Shaping a minibinder for a pentatricopeptide repeat protein

The starting design is an 84-residue minibinder that lays two helices against a largely helical patch of its target, a pentatricopeptide repeat-containing protein from the mulberry family, Moraceae. Every structure and binding outcome here comes from computation, and none from measurement.

The target sequence, possibly one domain of the protein: MMKSLVRRLQTLSSSSSSSSRRRSLTADEVAQINLLLPRLCLSSDRRHLATATKLATAALLTNPPPNSLSLSPLLLSLASLPSSDTSLPMSLLTRLRHSHSPHLLPSATALAASYFRAAHPKLAFKLFNWVVRPGSNVVVDRRLCAVLVGGFCRNGMVLESLKVLRAFVSSNDGAPRGGGELGRLVCRGLLREARVWEAAELSQALDGRDEVSQVLDRIIENWTE

The starting binder: SKERRRRIAERLERLMEKLLELMKQLEEAAKKYEKAKREGSSPSLIQYLMNKIMEILEKKSQVRKQIYAALDEAEELAEEEAAQ

The predicted pose of the binder on its target:
Amino acid sequence: MMKSLVRRLQTLSSSSSSSSRRRSLTADEVAQINLLLPRLCLSSDRRHLATATKLATAALLTNPPPNSLSLSPLLLSLASLPSSDTSLPMSLLTRLRHSHSPHLLPSATALAASYFRAAHPKLAFKLFNWVVRPGSNVVVDRRLCAVLVGGFCRNGMVLESLKVLRAFVSSNDGAPRGGGELGRLVCRGLLREARVWEAAELSQALDGRDEVSQVLDRIIENWTE
Amino acid sequence: SKERRRRIAERLERLMEKLLELMKQLEEAAKKYEKAKREGSSPSLIQYLMNKIMEILEKKSQVRKQIYAALDEAEELAEEEAAQ
Repeated sequence: MMKSLVRRLQTLSSSSSSSSRRRSLTADEVAQINLLLPRLCLSSDRRHLATATKLATAALLTNPPPNSLSLSPLLLSLASLPSSDTSLPMSLLTRLRHSHSPHLLPSATALAASYFRAAHPKLAFKLFNWVVRPGSNVVVDRRLCAVLVGGFCRNGMVLESLKVLRAFVSSNDGAPRGGGELGRLVCRGLLREARVWEAAELSQALDGRDEVSQVLDRIIENWTE
Repeated sequence: SKERRRRIAERLERLMEKLLELMKQLEEAAKKYEKAKREGSSPSLIQYLMNKIMEILEKKSQVRKQIYAALDEAEELAEEEAAQ
């Protein structure tokens, strides 16, 4: 039964091999995938995780892609692999980037959240650097920024949170509206580093928005551990 | 109207005075916090002083937002008067 379902879904995704349109998934097919993916993840077998990754990638690349695919069990399982083993989640993201998929940033955001839950905050920073690397036409949105800043601040990685916020400001015309929870988290992090006046400067800049990039650049440039 | 302009100006003055008072409070709290960190004071005192500084920064942010709102109102009034 499971092999038959897997074969059907692989056949469905491969039917769009040339410039022909891929068939969208039915609600029943999405429901079956949402049952199958967690089961593949339960085994802790890397080969099952590789199969789950290929199926999730194929489903996300259908036209139109499904909106209700549940990737959380898969992404957490992939994030829980040893920190040297990142090829499966990065192959998923690379496929989504090359296809210009609208699921790229949501998937990267969920993977970042999963890295923090799996206690791999350094992998979340590597993922951030992959998203913003030179030549990328993908930018940090508010949701990815919130997950990264929140996670880095909880892990005492204040410099990393400043770098994420700086990239977000560059991508969003230098005006992170509100600055509420994100600003509060970063300012508290700066206080933990005894950087009271940097926290005050950042708080002021976030309210006015005109100087945020200059304030962040100065704090990052002058960062001493 | 001249009365609306006067009310906006009075509100701005009060908000600027509040912001200056919060700046003084921040200077005092920062001084206490830096002293406590330098002397290796208890973790509970350090946490209390950090929380106090965060409260002051939040109050300053609320006051700045009210100042921006009053400035927006003044700009609207100036545009209305220019249109007459």

On the binder's first helix, L26, E27 and A30 gather around target W197, while Y33 hydrogen-bonds to the backbone of target L191. On the second, M50, I53 and M54 surround that same leucine, and L57 rests on target A199 and A200. Farther along, binder S61, R64 and Y68 meet target D207. Each trial mutates the reference, meaning the best design so far, and is judged against it.

Trial 1. Problem: What is the verdict on E34F/Y68N? Solution: Unfavourable, with far weaker predicted binding. In the reference, E34 on the first helix only grazes target W197, while Y68 on the second lies against target D207 and G208. The variant cannot be placed reliably, so its contacts are unknown. Either the added ring at 34 or the missing ring at 68 could be responsible.

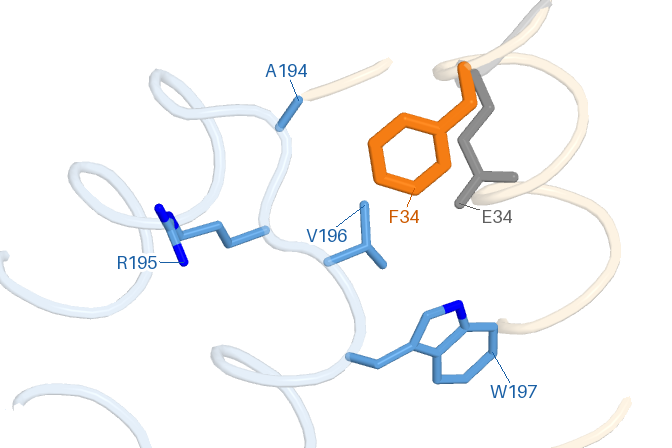
E34F near target A194, R195, V196 and W197, with the variant overlaid on the earlier pose, the old side chain gray, the new one orange and target residues blue. Each close-up shows one of several predicted models, with close polar atoms joined by dashes; the text counts only contacts that most of the models share.

Trial 2. Problem: Does R64T make the binder less effective in the model? Solution: Yes, less effective. R64, on the second helix, hydrogen-bonds to target S203, leans on Q204 and forms a salt bridge with D207. Threonine is short and uncharged, and no dependable pose emerges. This design probably relies on arginine's reach or charge.

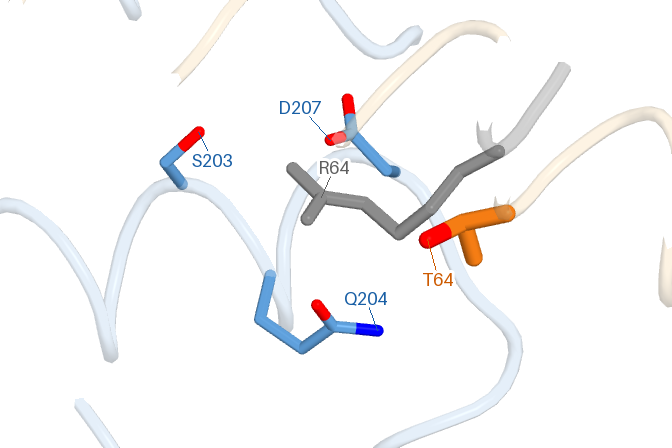
R64T beside target S203, Q204 and D207.

Trial 3. Problem: Does A30S/Q47Y improve predicted binding? Solution: No, it is expected to bind worse. A30 nestles against target V196 and W197, and Q47, on the second helix, just brushes target R188. The variant's placement is uncertain. A hydroxyl may suit the nonpolar spot at 30 poorly, but the bulky tyrosine cannot be ruled out.

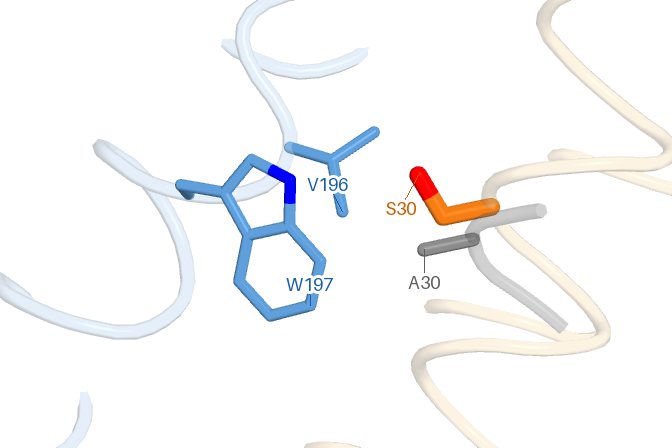
A30S beside target V196 and W197.

Trial 4. Problem: Y68A, keep or toss? Solution: Toss, since predicted binding worsens. Alanine removes the ring that covers target D207 and G208, and the binder no longer settles convincingly. Glycine leaves the target's backbone exposed, so a broad, flat side chain plausibly makes a good partner here.

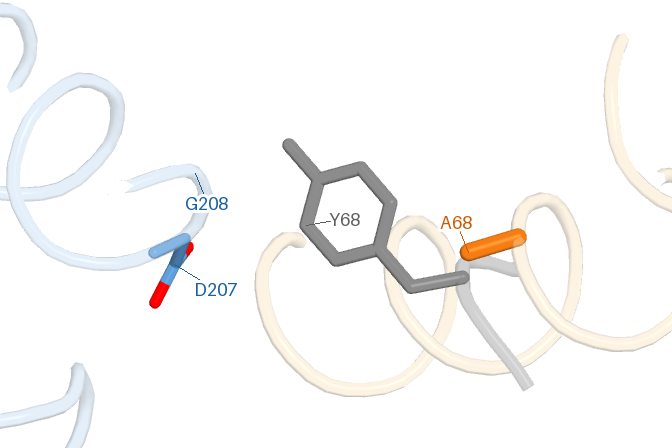
Y68A beside target D207 and G208.

Trial 5. Problem: How does R64A fare? Solution: Unfavourably, with much weaker predicted binding. A methyl group can replace neither the hydrogen bond to target S203 nor the salt bridge to D207, and the pose is again unresolved. Together with R64T, this suggests that the starting interface needs arginine's contacts.

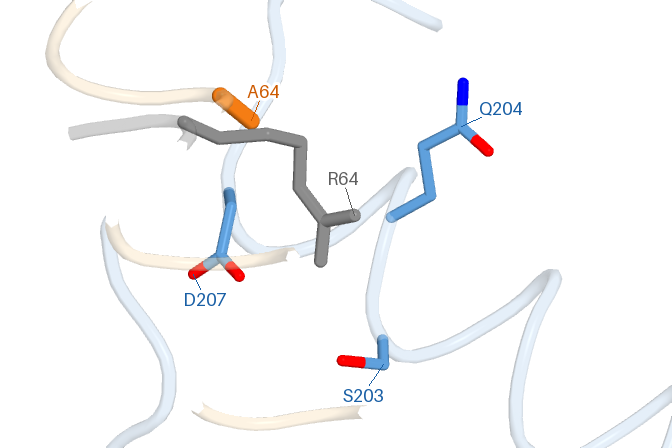
R64A beside target S203, Q204 and D207.

Trial 6. Problem: Does A30M weaken modelled binding? Solution: Yes, greatly. Methionine keeps the position nonpolar, yet the model finds no trustworthy arrangement. Since A30 already touches target V196 and W197, there is probably no room for a longer side chain.

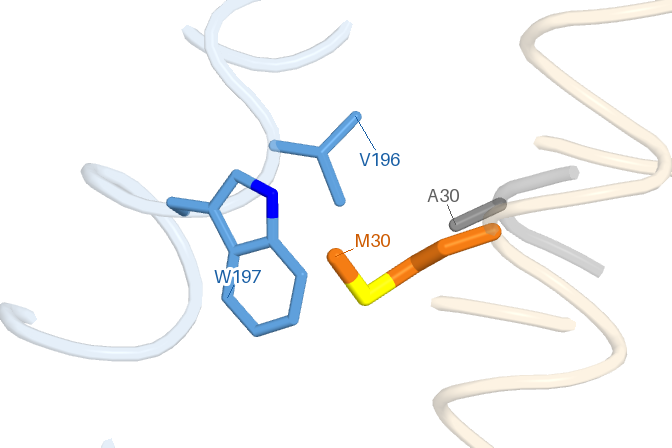
A30M beside target V196 and W197.

Trial 7. Problem: Is A30I/Q47S predicted to bind better? Solution: No, far worse. Serine shortens a side chain that hardly reaches target R188, while isoleucine brings branched bulk to the spot facing target V196 and W197. Crowding at 30 would agree with A30M, but with paired mutations and no reliable pose, that remains an inference.

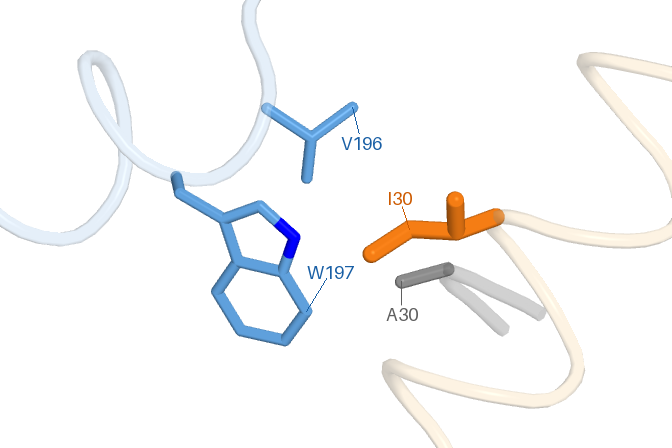
A30I beside target V196 and W197.

Trial 8. Problem: Do we keep or toss M54E/Y68H? Solution: Toss, as predicted binding falls sharply. M54 lies among target R184, C187, R188 and L191. Glutamate might seem to suit the arginines, but it also brings charge next to cysteine and leucine. Histidine, meanwhile, offers target D207 and G208 a smaller ring. The variant's position is unclear, and the two effects cannot be separated.

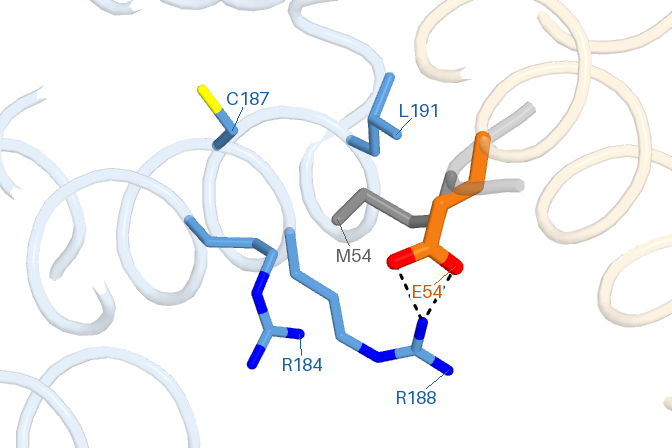
M54E among target R184, C187, R188 and L191.

Trial 9. Problem: What is the verdict on A30G? Solution: Unfavourable, with far weaker binding expected. Glycine removes the methyl group touching target V196 and W197 and tends to loosen a helix. No credible pose results. With larger and smaller residues both faring badly, alanine appears to be a close fit in this design.

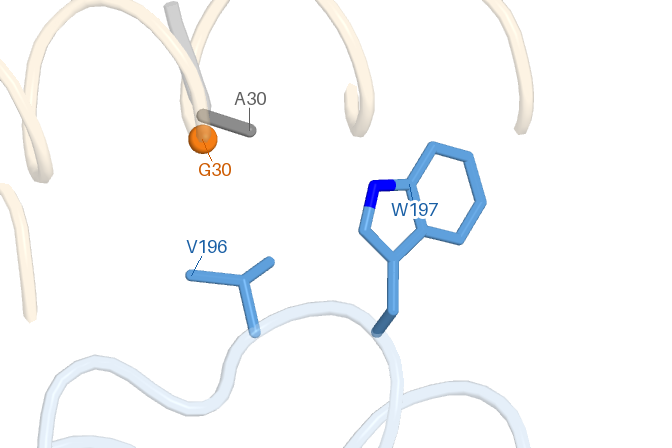
A30G beside target V196 and W197.

Trial 10. Problem: Does M50F make the binder less effective in the model? Solution: No, more effective. Like methionine, the phenylalanine on the second helix touches target L191 and R192, but its rigid ring may cover the leucine and the arginine's nonpolar stem better. Binder Y33 and K37 also gain contact with target A194. The improvement comes despite N51 losing its hydrogen bond to target R188, M54 leaving target C187 and L57 leaving target A199. The M50F design becomes the reference.

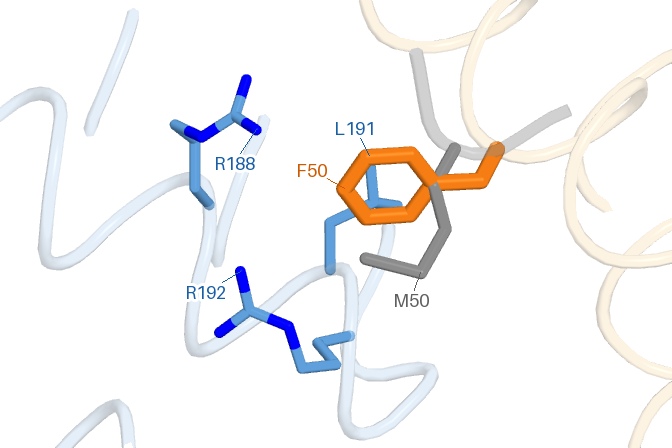
M50F beside target R188, L191 and R192.

Trial 11. Problem: Does F50M/D72E raise predicted binding? Solution: No, it drops steeply. The restored methionine touches target R192 but misses L191, and binder Y33 and K37 come away from target A194, although M54 and L57 recover some contacts. Farther down the second helix, D72 forms a salt bridge with target R209 that the longer E72 fails to hold, despite its identical charge. Both changes may contribute.

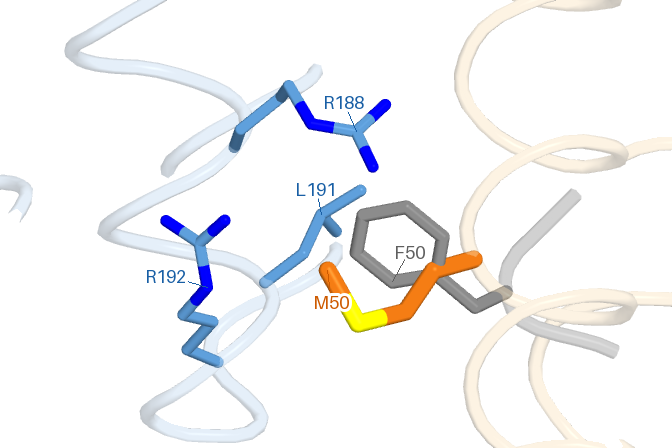
F50M beside target R188, L191 and R192.

Trial 12. Problem: L57D, keep or toss? Solution: Toss, because modelled binding worsens. L57 rests on target A200, whereas aspartate finds no lasting partner and the binder adopts a different pose. A short, charged side chain is probably a poor match for this nonpolar surface.

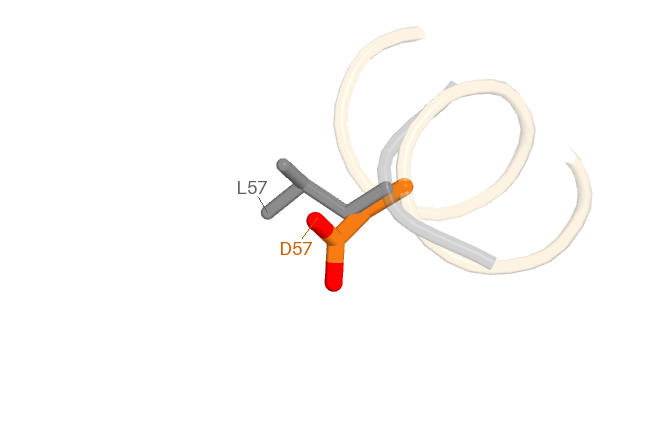
L57D, with the old binder overlaid on the new pose and no target residue near enough to draw.

Trial 13. Problem: How does R4E/F50M fare? Solution: Unfavourably, with weaker predicted binding. Position 4, early in the first helix, stays clear of the target with either charge. M50 touches target R188, L191 and R192, but binder Y33 and K37 again lose target A194. Undoing the gain from trial 10 is the likeliest cause, though the charge reversal is not tested alone.

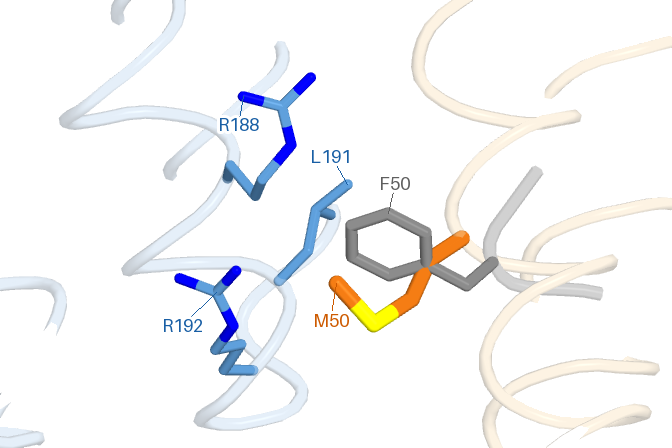
F50M beside target R188, L191 and R192.

Trial 14. Problem: Does I53A weaken modelled binding? Solution: Yes, by a wide margin. I53, on the second helix, spans target L191 and V196 in the nonpolar middle of the interface. With alanine, the binder cannot be positioned with any certainty, perhaps because the smaller side chain leaves a hollow there.

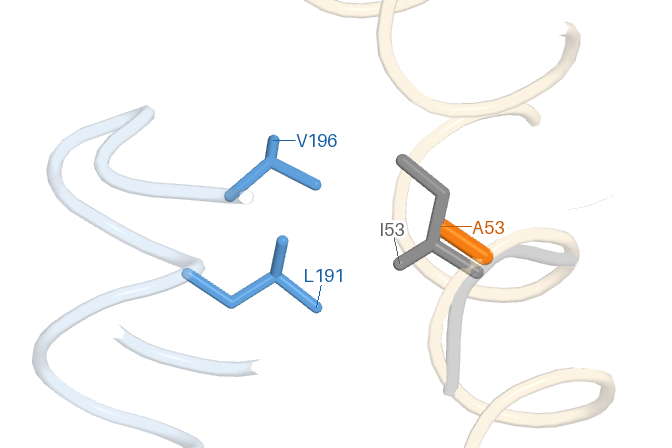
I53A beside target L191 and V196, with the variant overlaid on the earlier pose.

Trial 15. Problem: Is Y33F/F50V predicted to bind better? Solution: No, much worse. F33 still touches target L191, A194 and V196, but lacks the hydroxyl that bonds to the L191 backbone. V50 contacts target R188 and L191 and gives up R192. Binder K37 loses both target A194 and a hydrogen bond to the R192 backbone, and I53 leaves target V196. Contacts regained by N51 and M54 evidently do not compensate, and neither mutation can be blamed alone.

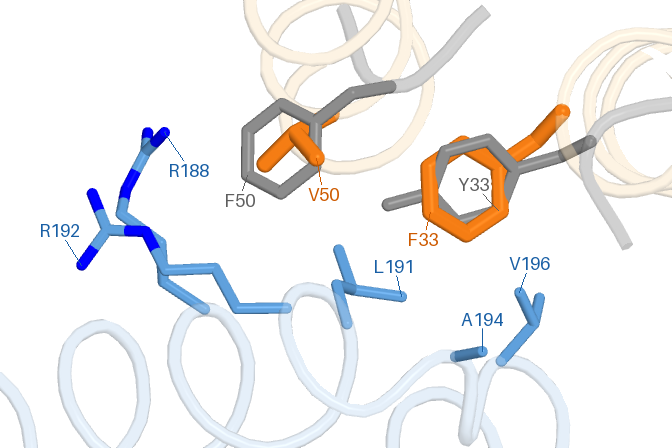
Y33F/F50V among target R188, L191, R192, A194 and V196.

Trial 16. Problem: Do we keep or toss L57W? Solution: Keep, since predicted binding improves. Where leucine reaches only target A200, tryptophan spreads across C187, L191, A199, A200 and S203. The small target side chains probably leave room for its broad ring system. The first helix also adjusts: M23 meets target A200, L26 trades target W197 for V196, E27 hydrogen-bonds to W197, and A30 leaves both V196 and W197. The reference now carries M50F/L57W.

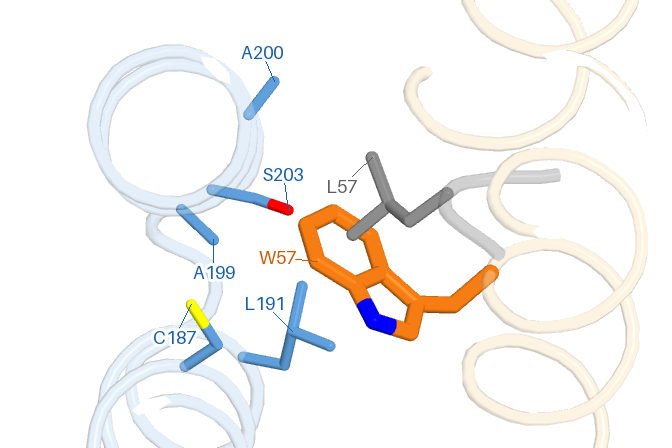
L57W among target C187, L191, A199, A200 and S203.

Trial 17. Problem: What is the verdict on E34Q/R64T? Solution: Favourable, with better predicted binding. E34 touches target A194, while Q34 adds contact with E193 and a hydrogen bond to the R192 backbone. Its neutral amide can donate that bond, as a carboxylate cannot, and may sit more comfortably beside the acidic E193. Binder Y33 and K37 lose their own bonds to that backbone, while M23 and E27 gain target V196 and L26 gains target L191. T64 gives up arginine's contacts with target Q204 and D207 and makes no lasting replacements. R64T alone does harm in trial 2, so either Q34 outweighs the loss or the remodelled interface needs the arginine less. Both mutations enter the reference.

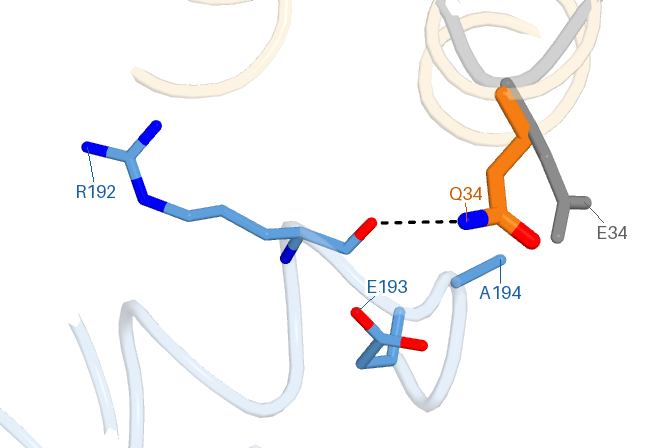
E34Q beside target R192, E193 and A194, with the old binder overlaid on the new pose.

Trial 18. Problem: Does K65R make the binder less effective in the model? Solution: No, it is about equally effective. This swap on the second helix preserves the positive charge, and neither side chain engages the target persistently. The reference keeps K65.

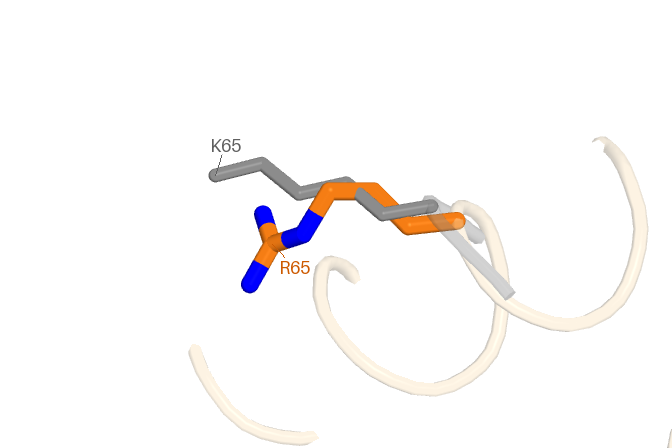
K65R, with no target residue near enough to draw.

The best design overall comes from trial 17 and carries E34Q/M50F/L57W/R64T. It is predicted to bind far better than the starting design, and its interface is modelled with confidence.

Its sequence: SKERRRRIAERLERLMEKLLELMKQLEEAAKKYQKAKREGSSPSLIQYLFNKIMEIWEKKSQVTKQIYAALDEAEELAEEEAAQ

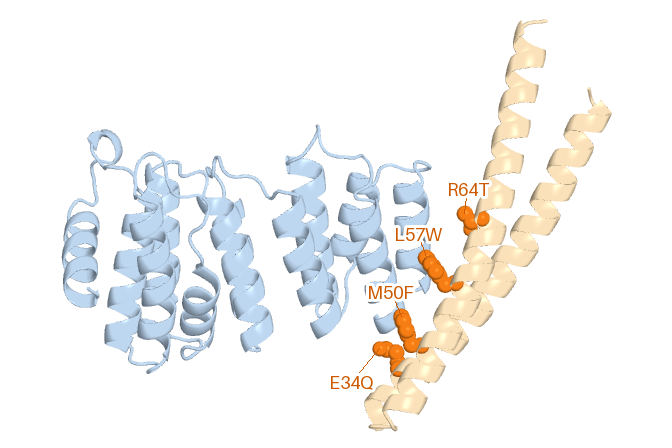
The whole final complex, with the target pale blue, the binder pale orange and the side chains that differ from the start as orange spheres.

What does this target want from a binder? The predictions favour substantial nonpolar side chains along the second helix: tryptophan at 57 over target L191, A199, A200 and S203, phenylalanine at 50 against target R192, and isoleucine at 53 on target L191. Beside them, M54 rests on target R188. On the first helix, M23, L26 and E27 cover target V196, with E27 also hydrogen-bonding to target W197.

Around target A194, the predictions favour small A30, tyrosine at 33 and a hydrogen-bond donor such as Q34, though the evidence for the last two comes from paired mutations. At the far end, the best design retains Y68 against target D207 and the salt bridge from D72 to target R209.

The predictions argue against putting an acidic residue at 57, trimming 53 or 68 to alanine, and, at least in the starting pose, enlarging or shrinking A30. Position 64 depends on context: the starting design suffers without its arginine, while the best design does without it.